Mutating a nanobody against a Ciona AD domain-containing protein

The target is an AD domain-containing protein from Ciona, possibly just one domain of it: KEWVGYSVNEILKLLNTKVEIVLKNGKKVTGSVYTIDPVTHTIVVYQDQKISTIFGHSVKSVEVLIESTQQMREKLDKLLEKNEKLFDHEYLRSRKLELEKWFVKNRIPIEISDDKLCVADVVTILPPYDVDSCHASNEIILSRIQKLISTMPQ

The starting nanobody, numbered sequentially along its chain, is: QVQLVESGGGSVQAGGSLRLSCAASGTTYRLKVMGWFRQAPGKEREGVAALSRYFGSTYYADSVKGRFTVSLDNAKNTVYLQMNSLKPEDTALYYCAADKRLNFLPLGPGRYSYWGQGTQVTVSA

The predicted pose of the binder on its target:
């Protein structure tokens, strides 16, 4: 069964569980599910004190490793509270402008749509505009854009 | 804190259009989801449309799909609800709502912490 074909009821059962996510490129991600977007089936997971976002179209399968607990939900909620400064409008606007200038300097085409940066026609960068906020179906291009972002001077 | 102020309500004949606005002020940088809800007399409050700033997704109740459009103006911190092809059953008090958390039920009112006072929409036959 295709991941993006899961119903709302099926994805609700995955909330607050620890899962193994197998991507279509063969890579595996293990983490605790914080939320899933019912429209795109994009998964937000917590692992190693870090939140990662995985596009639904990139997912081949999701397997439950550990069932949900109240403690897991509370831990995930606290993690997001600690990262609140990453969503400051002035910070986000400044970060977005820095990325725009960086990509222009490196001669990479960009388009702006609402809060999204569309880079090289194939990579979308969402708030908070860090390396983990990059999304694409082409893993080679994704890695190249992520590497370019990581080399950006402060 | 966050304050939400709706505007744009009013009376219109069936088939008409209205555009609702919701201006957000305060610590708006923390808002991850914003949405529109409505309540008709004698009915429960229901989700109409919502937008996730995190996922970039929009969500619509089946009863309004194809007729209503939710959008966001980031510069003004204002969310809009464009309502076309209005019907008498769309008559309700419309509320803007927002929340700081990533929300797996974007049309569920119990997941929203911040609410506006509401703006009345009346659609006559």
């Amino acid at each position: 069964k295709e991941w993006v074909g899961y119903s709302v009821n099926e994805i609700l059962k995955l909330l607050n569980t620890k899962v193994e996510i197998v991507l279509k490129n063969g890579k595996k991600v293990t983490g605790s599910v914080y939320t899933i977007d019912p429209v795109t089936h994009t998964i937000v997971v917590y692992q190693d004190q870090k939140i990662s976002t995985i596009f639904g179209h990139s997912v081949k399968s999701v397997e439950v490793l550990i069932e949900s607990t109240q403690q897991m939900r509370e831990k995930l909620d606290k993690l997001l509270e600690k990262n609140e400064k990453l969503f400051d409008h002035e910070y986000l606007r400044s970060r977005k402008l820095e990325l725009e200038k960086w990509f222009v300097k490196n001669r990479i085409p960009i388009e702006i749509s609402d809060d999204k940066l569309c880079v090289a026609d194939v990579v979308t960068i969402l708030p908070p505009y860090d390396v983990d906020s990059c999304h694409a179906s082409n893993e080679i291009i994704l890695s190249r854009i992520q590497k370019l972002i990581s080399t950006m001077p402060q | 804190q966050v304050q939400l102020v709706e505007s744009g309500g009013g009376s219109v004949q069936a088939g008409g259009s209205l555009r609702l606005s919701c201006a957000a002020s305060g610590t708006t940088y923390r808002l991850k989801v914003m949405g529109w809800f409505r309540q008709a007399p004698g009915k429960e409050r229901e989700g109409v449309a919502a937008l996730s700033r995190y996922f970039g997704s929009t969500y619509y109740a089946d009863s309004v799909k194809g007729r209503f459009t939710v959008s966001l103006d980031n510069a003004k911190n204002t969310v809009y609800l464009q309502m076309n092809s209005l019907k008498p059953e769309d008559t309700a008090l419309y509320y803007c709502a927002a929340d700081k958390r990533l929300n797996f039920l974007p049309l569920g009112p119990g997941r929203y912490s911040y609410w506006g006072q509401g703006t009345q929409v009346t659609v006559s036959a």

All structures and binding outcomes here are computed predictions, and none is a measurement.

1. The first mutant changes tyrosine 29 to asparagine in CDR1, where the ring rests against the target's Asp88 and His89. With asparagine in place, the binder is expected to bind about as well as before, and the starting sequence remains the working design. Asn29 hydrogen bonds to the target's Asp88, touches Glu90 and makes a backbone-to-backbone hydrogen bond with His89. The binder's Tyr54 also reaches the target's Pro127, and framework residue Asn74 meets His89. These gains may simply offset the loss of the ring.

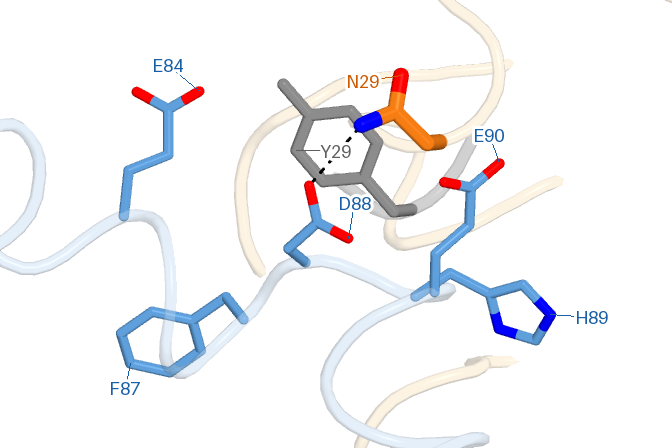
Tyrosine 29 to asparagine, with the old side chain in gray, the new one in orange and target residues including Asp88, His89 and Glu90 in blue. In every panel, a dashed line is a polar contact in that particular model; only those that persist from model to model count as bonds in the text.

2. Also in CDR1, we change lysine 32 to methionine. The lysine lies against Phe87, in a target loop. The predicted binding outlook is positive, and this mutant becomes the working design. Met32 touches the same phenylalanine, so the gain probably lies in the quality of the contact. Methionine keeps a long, flexible chain that suits an aromatic face, without a charge that is costly to shield from water.

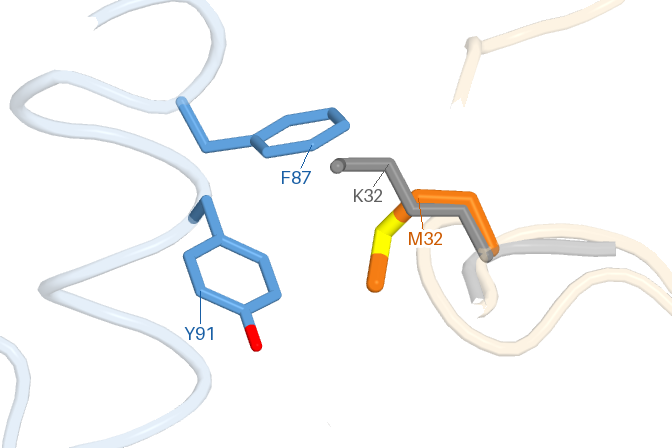
Lysine 32 to methionine near the target's Phe87 and Tyr91, with the old binder laid onto the new pose.

3. Next is arginine 53 to threonine in CDR2. The arginine hydrogen bonded to the target's His89 in the starting model, but has no consistent partner in the working design. What the mutation produces is weaker predicted binding, so the arginine stays. Thr53 of the binder only grazes the target's Asp115, and the binder's Tyr59 stops packing against Asp37. The contacts explain little here, though a short, branched residue might alter how CDR2 sits.

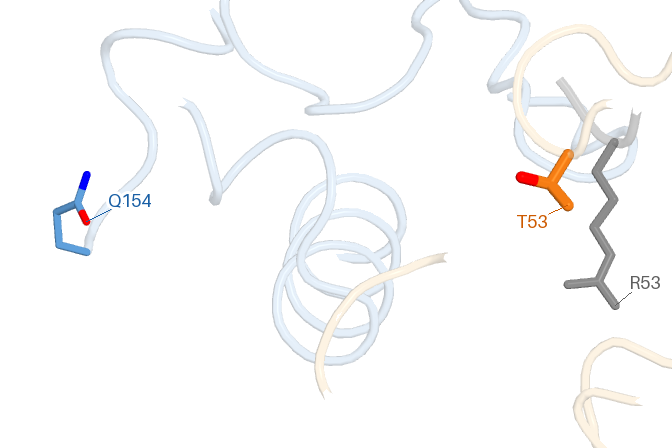
Arginine 53 to threonine, shown with the target's Gln154.

4. This mutant takes tyrosine 59 to proline. The CDR2 tyrosine hydrogen bonds to the target's Asp37 and lies across Asp37, Pro38 and Val39, where a strand runs into a loop. The computed change in binding is a large decrease, and we keep the tyrosine. Pro59 reaches only Val39. In CDR3, Leu105 gains contact with the target's Leu12 and Pro106 with Pro38, evidently too little to compensate. Proline has neither the hydroxyl nor the broad ring, and may also strain the binder's backbone.

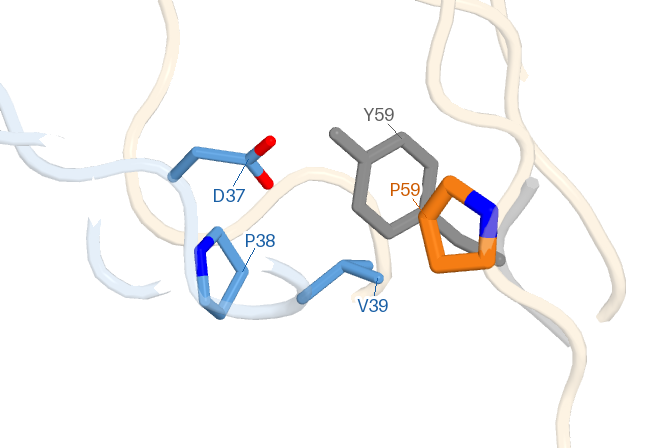
Tyrosine 59 to proline beside the target's Asp37, Pro38 and Val39.

5. We change phenylalanine 55 to lysine. This CDR2 ring sits on the target's strands, against Thr35, Asp37, Thr42 and Val44. The mutation leaves the modelled hold on the target far looser, and it is dropped. The mutant cannot be placed with confidence, so there are no new contacts to read. Lysine might in principle pair with Asp37, but the site seems to need a flat, nonpolar group to cover the valine and the threonine methyls.

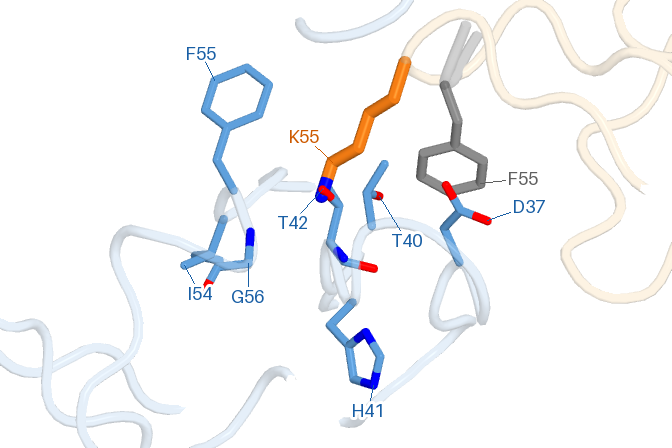
Phenylalanine 55 to lysine, laid onto the earlier design's pose near target residues including Asp37, Thr40 and Thr42.

6. Next door, we change tyrosine 54 to lysine. The tyrosine leans on the target's Val44 and hydrogen bonds to the target's Thr53, both on strands. With lysine there, the binder is predicted to bind much worse, and the working design stands. No reliable binding orientation emerges. A flexible, charged chain is presumably a poor substitute for a rigid ring that covers a nonpolar surface while presenting a hydroxyl.

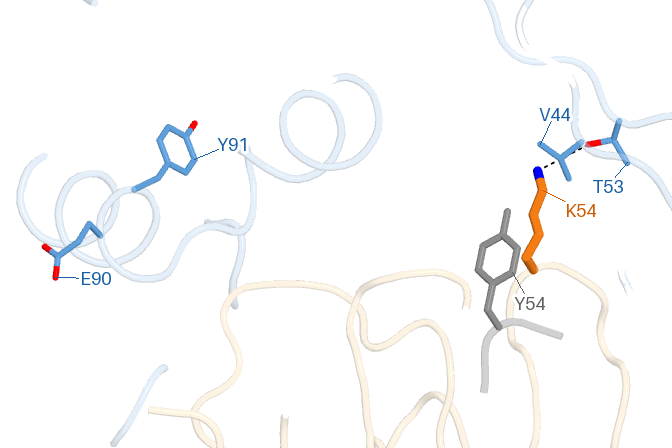
Tyrosine 54 to lysine, with the target's Val44, Thr53, Glu90 and Tyr91.

7. At the same position we try tyrosine 54 to leucine, again replacing the ring that contacts the target's Val44 and Thr53. The predicted outlook is strongly negative, so the tyrosine stays. The model again fails to settle on a complex. Leucine is uncharged, which suggests that lysine's charge was not the whole problem. Both replacements lack the aromatic ring and its hydroxyl, and these mutants cannot tell us which matters more.

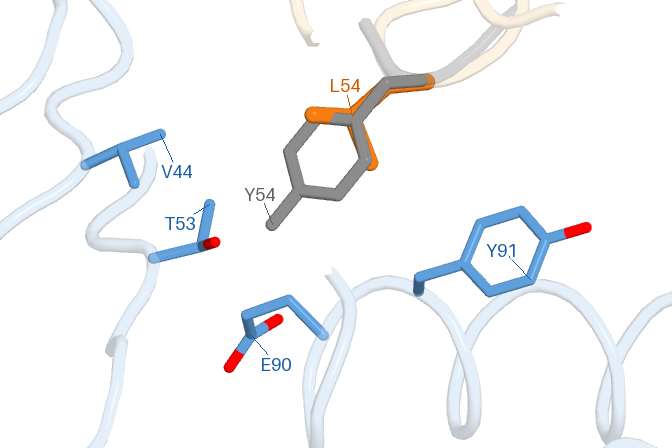
Tyrosine 54 to leucine, laid onto the earlier design's pose beside the target's Val44, Thr53, Glu90 and Tyr91.

8. In CDR3, we change phenylalanine 104 to asparagine. The ring lies in a hydrophobic patch of the target, formed by Val8, Ile11 and Leu12 on a helix together with Leu15 and Ile36. The result is much weaker predicted binding, and the mutation is discarded. The mutant's placement is too uncertain to interpret. The likely difficulty is that an amide would give up its water here and find no hydrogen-bonding partner among these side chains.

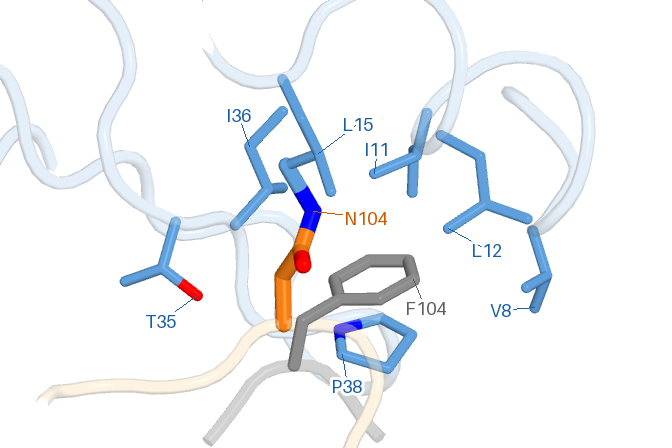
Phenylalanine 104 to asparagine at the target's Val8, Ile11, Leu12, Leu15 and Ile36.

9. This mutant changes leucine 102 to glutamate. The CDR3 leucine touches the target's Tyr34, Thr35, Val44 and Phe87. Computed binding decreases, and we retain the leucine. The binder shifts on the target, with Glu102 still against Tyr34 and Thr35 and now making a backbone hydrogen bond to Tyr34. It no longer reaches Val44 or Phe87, and the binder's Phe104 loses the target's Val8 and Ile11. A carboxylate probably resists burial in this largely nonpolar spot and displaces the loop.

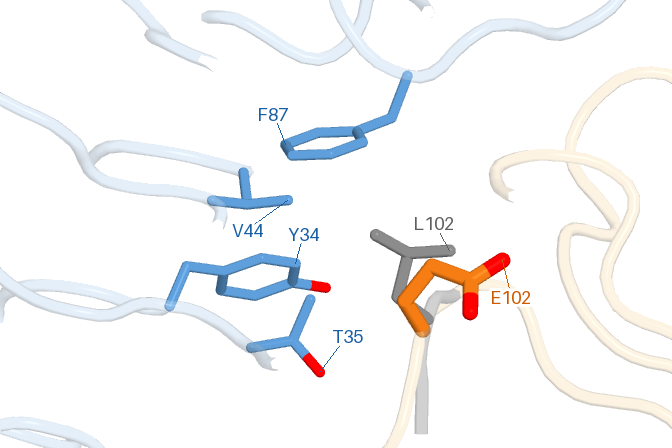
Leucine 102 to glutamate among the target's Tyr34, Thr35, Val44 and Phe87.

10. Back in CDR2, we change serine 57 to lysine. The serine hydrogen bonds to the target's Asp37. The mutation leaves the predicted grip much looser, and it is not kept. The model offers no dependable arrangement for the pair. A salt bridge to the aspartate looks reasonable on paper, but lysine may be far too long for a gap that a serine spans. The binder's Phe55 and Tyr59 already crowd around the same aspartate.

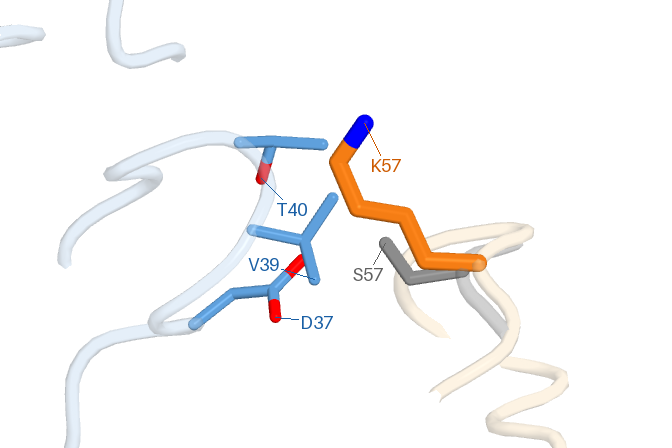
Serine 57 to lysine, laid onto the earlier design's pose by the target's Asp37, Val39 and Thr40.

11. Now we change phenylalanine 104 to proline, replacing the CDR3 ring that contacts the target's Val8, Ile11, Leu12, Leu15 and Ile36. With proline in place, the binder is predicted to bind better, and this becomes the working design, carrying Met32 and Pro104. The proline touches only Leu12 and Leu15 of the target, but its neighbors gain. Arg101 forms a salt bridge with the target's Asp77, Leu102 makes a backbone hydrogen bond to Tyr34, and Leu105 reaches Val8. Unlike asparagine, proline keeps the position nonpolar, and its restricted backbone may hold CDR3 in a shape that fits better overall.

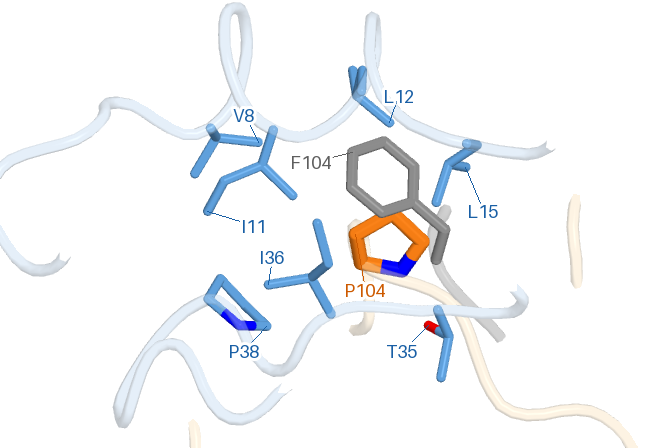
Phenylalanine 104 to proline at the target's Val8, Ile11, Leu12, Leu15 and Ile36.

12. We next change tyrosine 54 to isoleucine. In the current working design, the tyrosine contacts the target's Val44, Phe87, Leu92 and Pro127, and hydrogen bonds to both Thr53 and the backbone of Pro127. The predicted outlook is sharply negative, and the tyrosine remains. Ile54 keeps only the contact with Pro127, while the binder's Tyr29 and Met32 lose their interactions with the target's His89. Taken with lysine and leucine, this suggests that the site needs tyrosine's combination of reach, flatness and hydrogen bonding, which may also help seat CDR1.

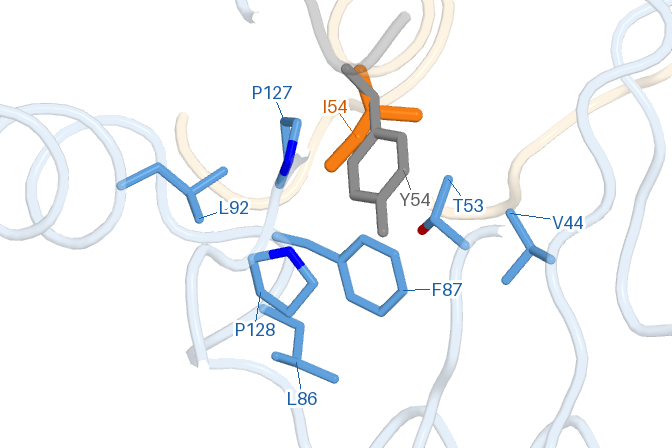
Tyrosine 54 to isoleucine, with target residues including Val44, Thr53, Phe87, Leu92 and Pro127.

13. This mutant takes proline 106 to leucine in CDR3, where the proline rests on the target's Pro38. It gives weaker modelled binding, so the proline stays. Leu106 still touches Pro38, and the changes are elsewhere. The binder's Gly56 and Leu102 gain backbone hydrogen bonds to the target's Asp115 and Thr35, respectively, and Ser57 meets Val39. Against that, the binder's Tyr29 loses its backbone bond to the target's His89, Tyr59 its packing on Asp37, and Leu105 its contact with Leu12. The proline may help set the loop's shape, though this mixed exchange gives no clear explanation.

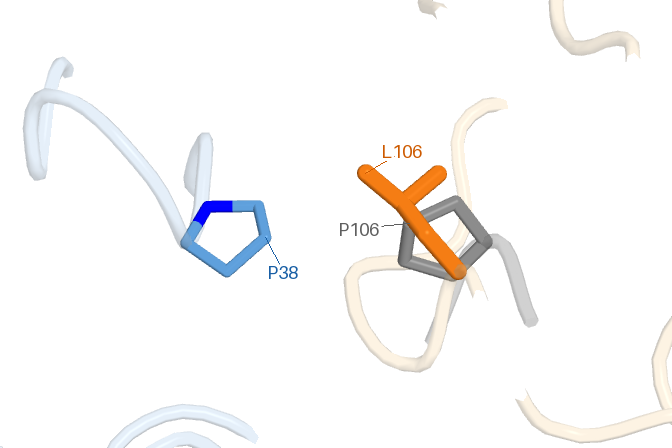
Proline 106 to leucine against the target's Pro38.

14. In CDR1, we change tyrosine 29 to leucine. The tyrosine now lies against the target's Asp88 and Glu90, and its backbone hydrogen bonds to that of His89. The computed change in binding is a decrease, and the mutation is set aside. Leu29 finds no lasting contact. The binder's Met32 also loses the target's His89, Tyr54 loses Leu92, and Leu102 loses its backbone bond to Tyr34. A purely hydrocarbon side chain probably has little to offer between two acidic residues, letting this edge of the interface loosen.

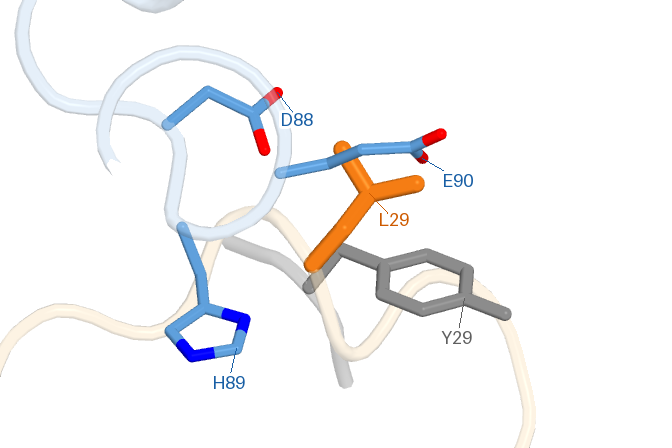
Tyrosine 29 to leucine near the target's Asp88, His89 and Glu90.

15. We revisit tyrosine 29 to asparagine, now with Met32 and Pro104 present. The tyrosine again starts out against the target's Asp88 and Glu90, with its backbone bonded to His89. The mutation leaves the predicted hold tighter, and it joins the working design. Asn29 keeps the backbone bond and the contact with Glu90, but adds no new partner, so the contacts alone do not account for the gain. A small polar side chain may suit this acidic surface while supporting the backbone pairing. The same mutation was roughly neutral in the starting sequence, so its value appears to depend on the rest of the binder.

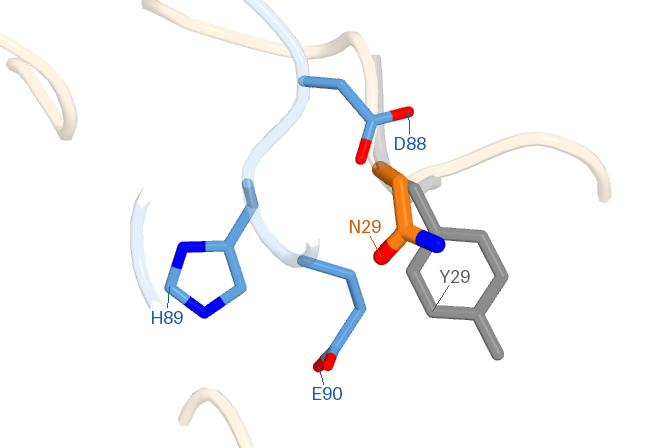
Tyrosine 29 to asparagine beside the target's Asp88, His89 and Glu90.

The best design overall carries tyrosine 29 to asparagine, lysine 32 to methionine and phenylalanine 104 to proline. It is predicted to bind far better than the starting nanobody, with a confidently modelled interface: QVQLVESGGGSVQAGGSLRLSCAASGTTNRLMVMGWFRQAPGKEREGVAALSRYFGSTYYADSVKGRFTVSLDNAKNTVYLQMNSLKPEDTALYYCAADKRLNPLPLGPGRYSYWGQGTQVTVSA

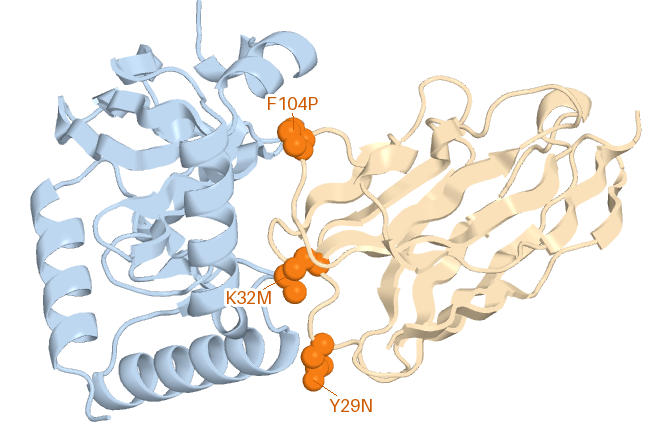
The whole final complex, with the target in pale blue, the binder in pale orange and the side chains that differ from the start as orange spheres.

The predictions favor a binder that centers CDR2 on the target's strands. That means tyrosine at 54 to hydrogen bond with the target's Thr53 and the Pro127 backbone, and phenylalanine at 55 to cover Thr35, Thr42 and Val44. Around the target's Asp37, they favor a small hydrogen-bonding serine at 57 and a tyrosine at 59.

In CDR3, they favor nonpolar residues and a constrained backbone: Leu102 against the target's Tyr34, Thr35 and Phe87, Pro104 and Leu105 on the patch around Leu12, and Pro106 on Pro38. In CDR1, they favor uncharged Met32 against the target's Phe87 and small, polar Asn29 with its backbone paired to His89. The binder's Arg30 and Arg101 form modelled salt bridges to the target's Glu84 and Asp77, though neither was mutated to test its worth.

The predictions argue against lysine at binder positions 54, 55 or 57, aliphatic replacements for Tyr54, proline at 59, and charged or polar side chains at 102 and 104. They also disfavor leucine at 29 or 106, and threonine in place of Arg53, even though that arginine makes little direct contact.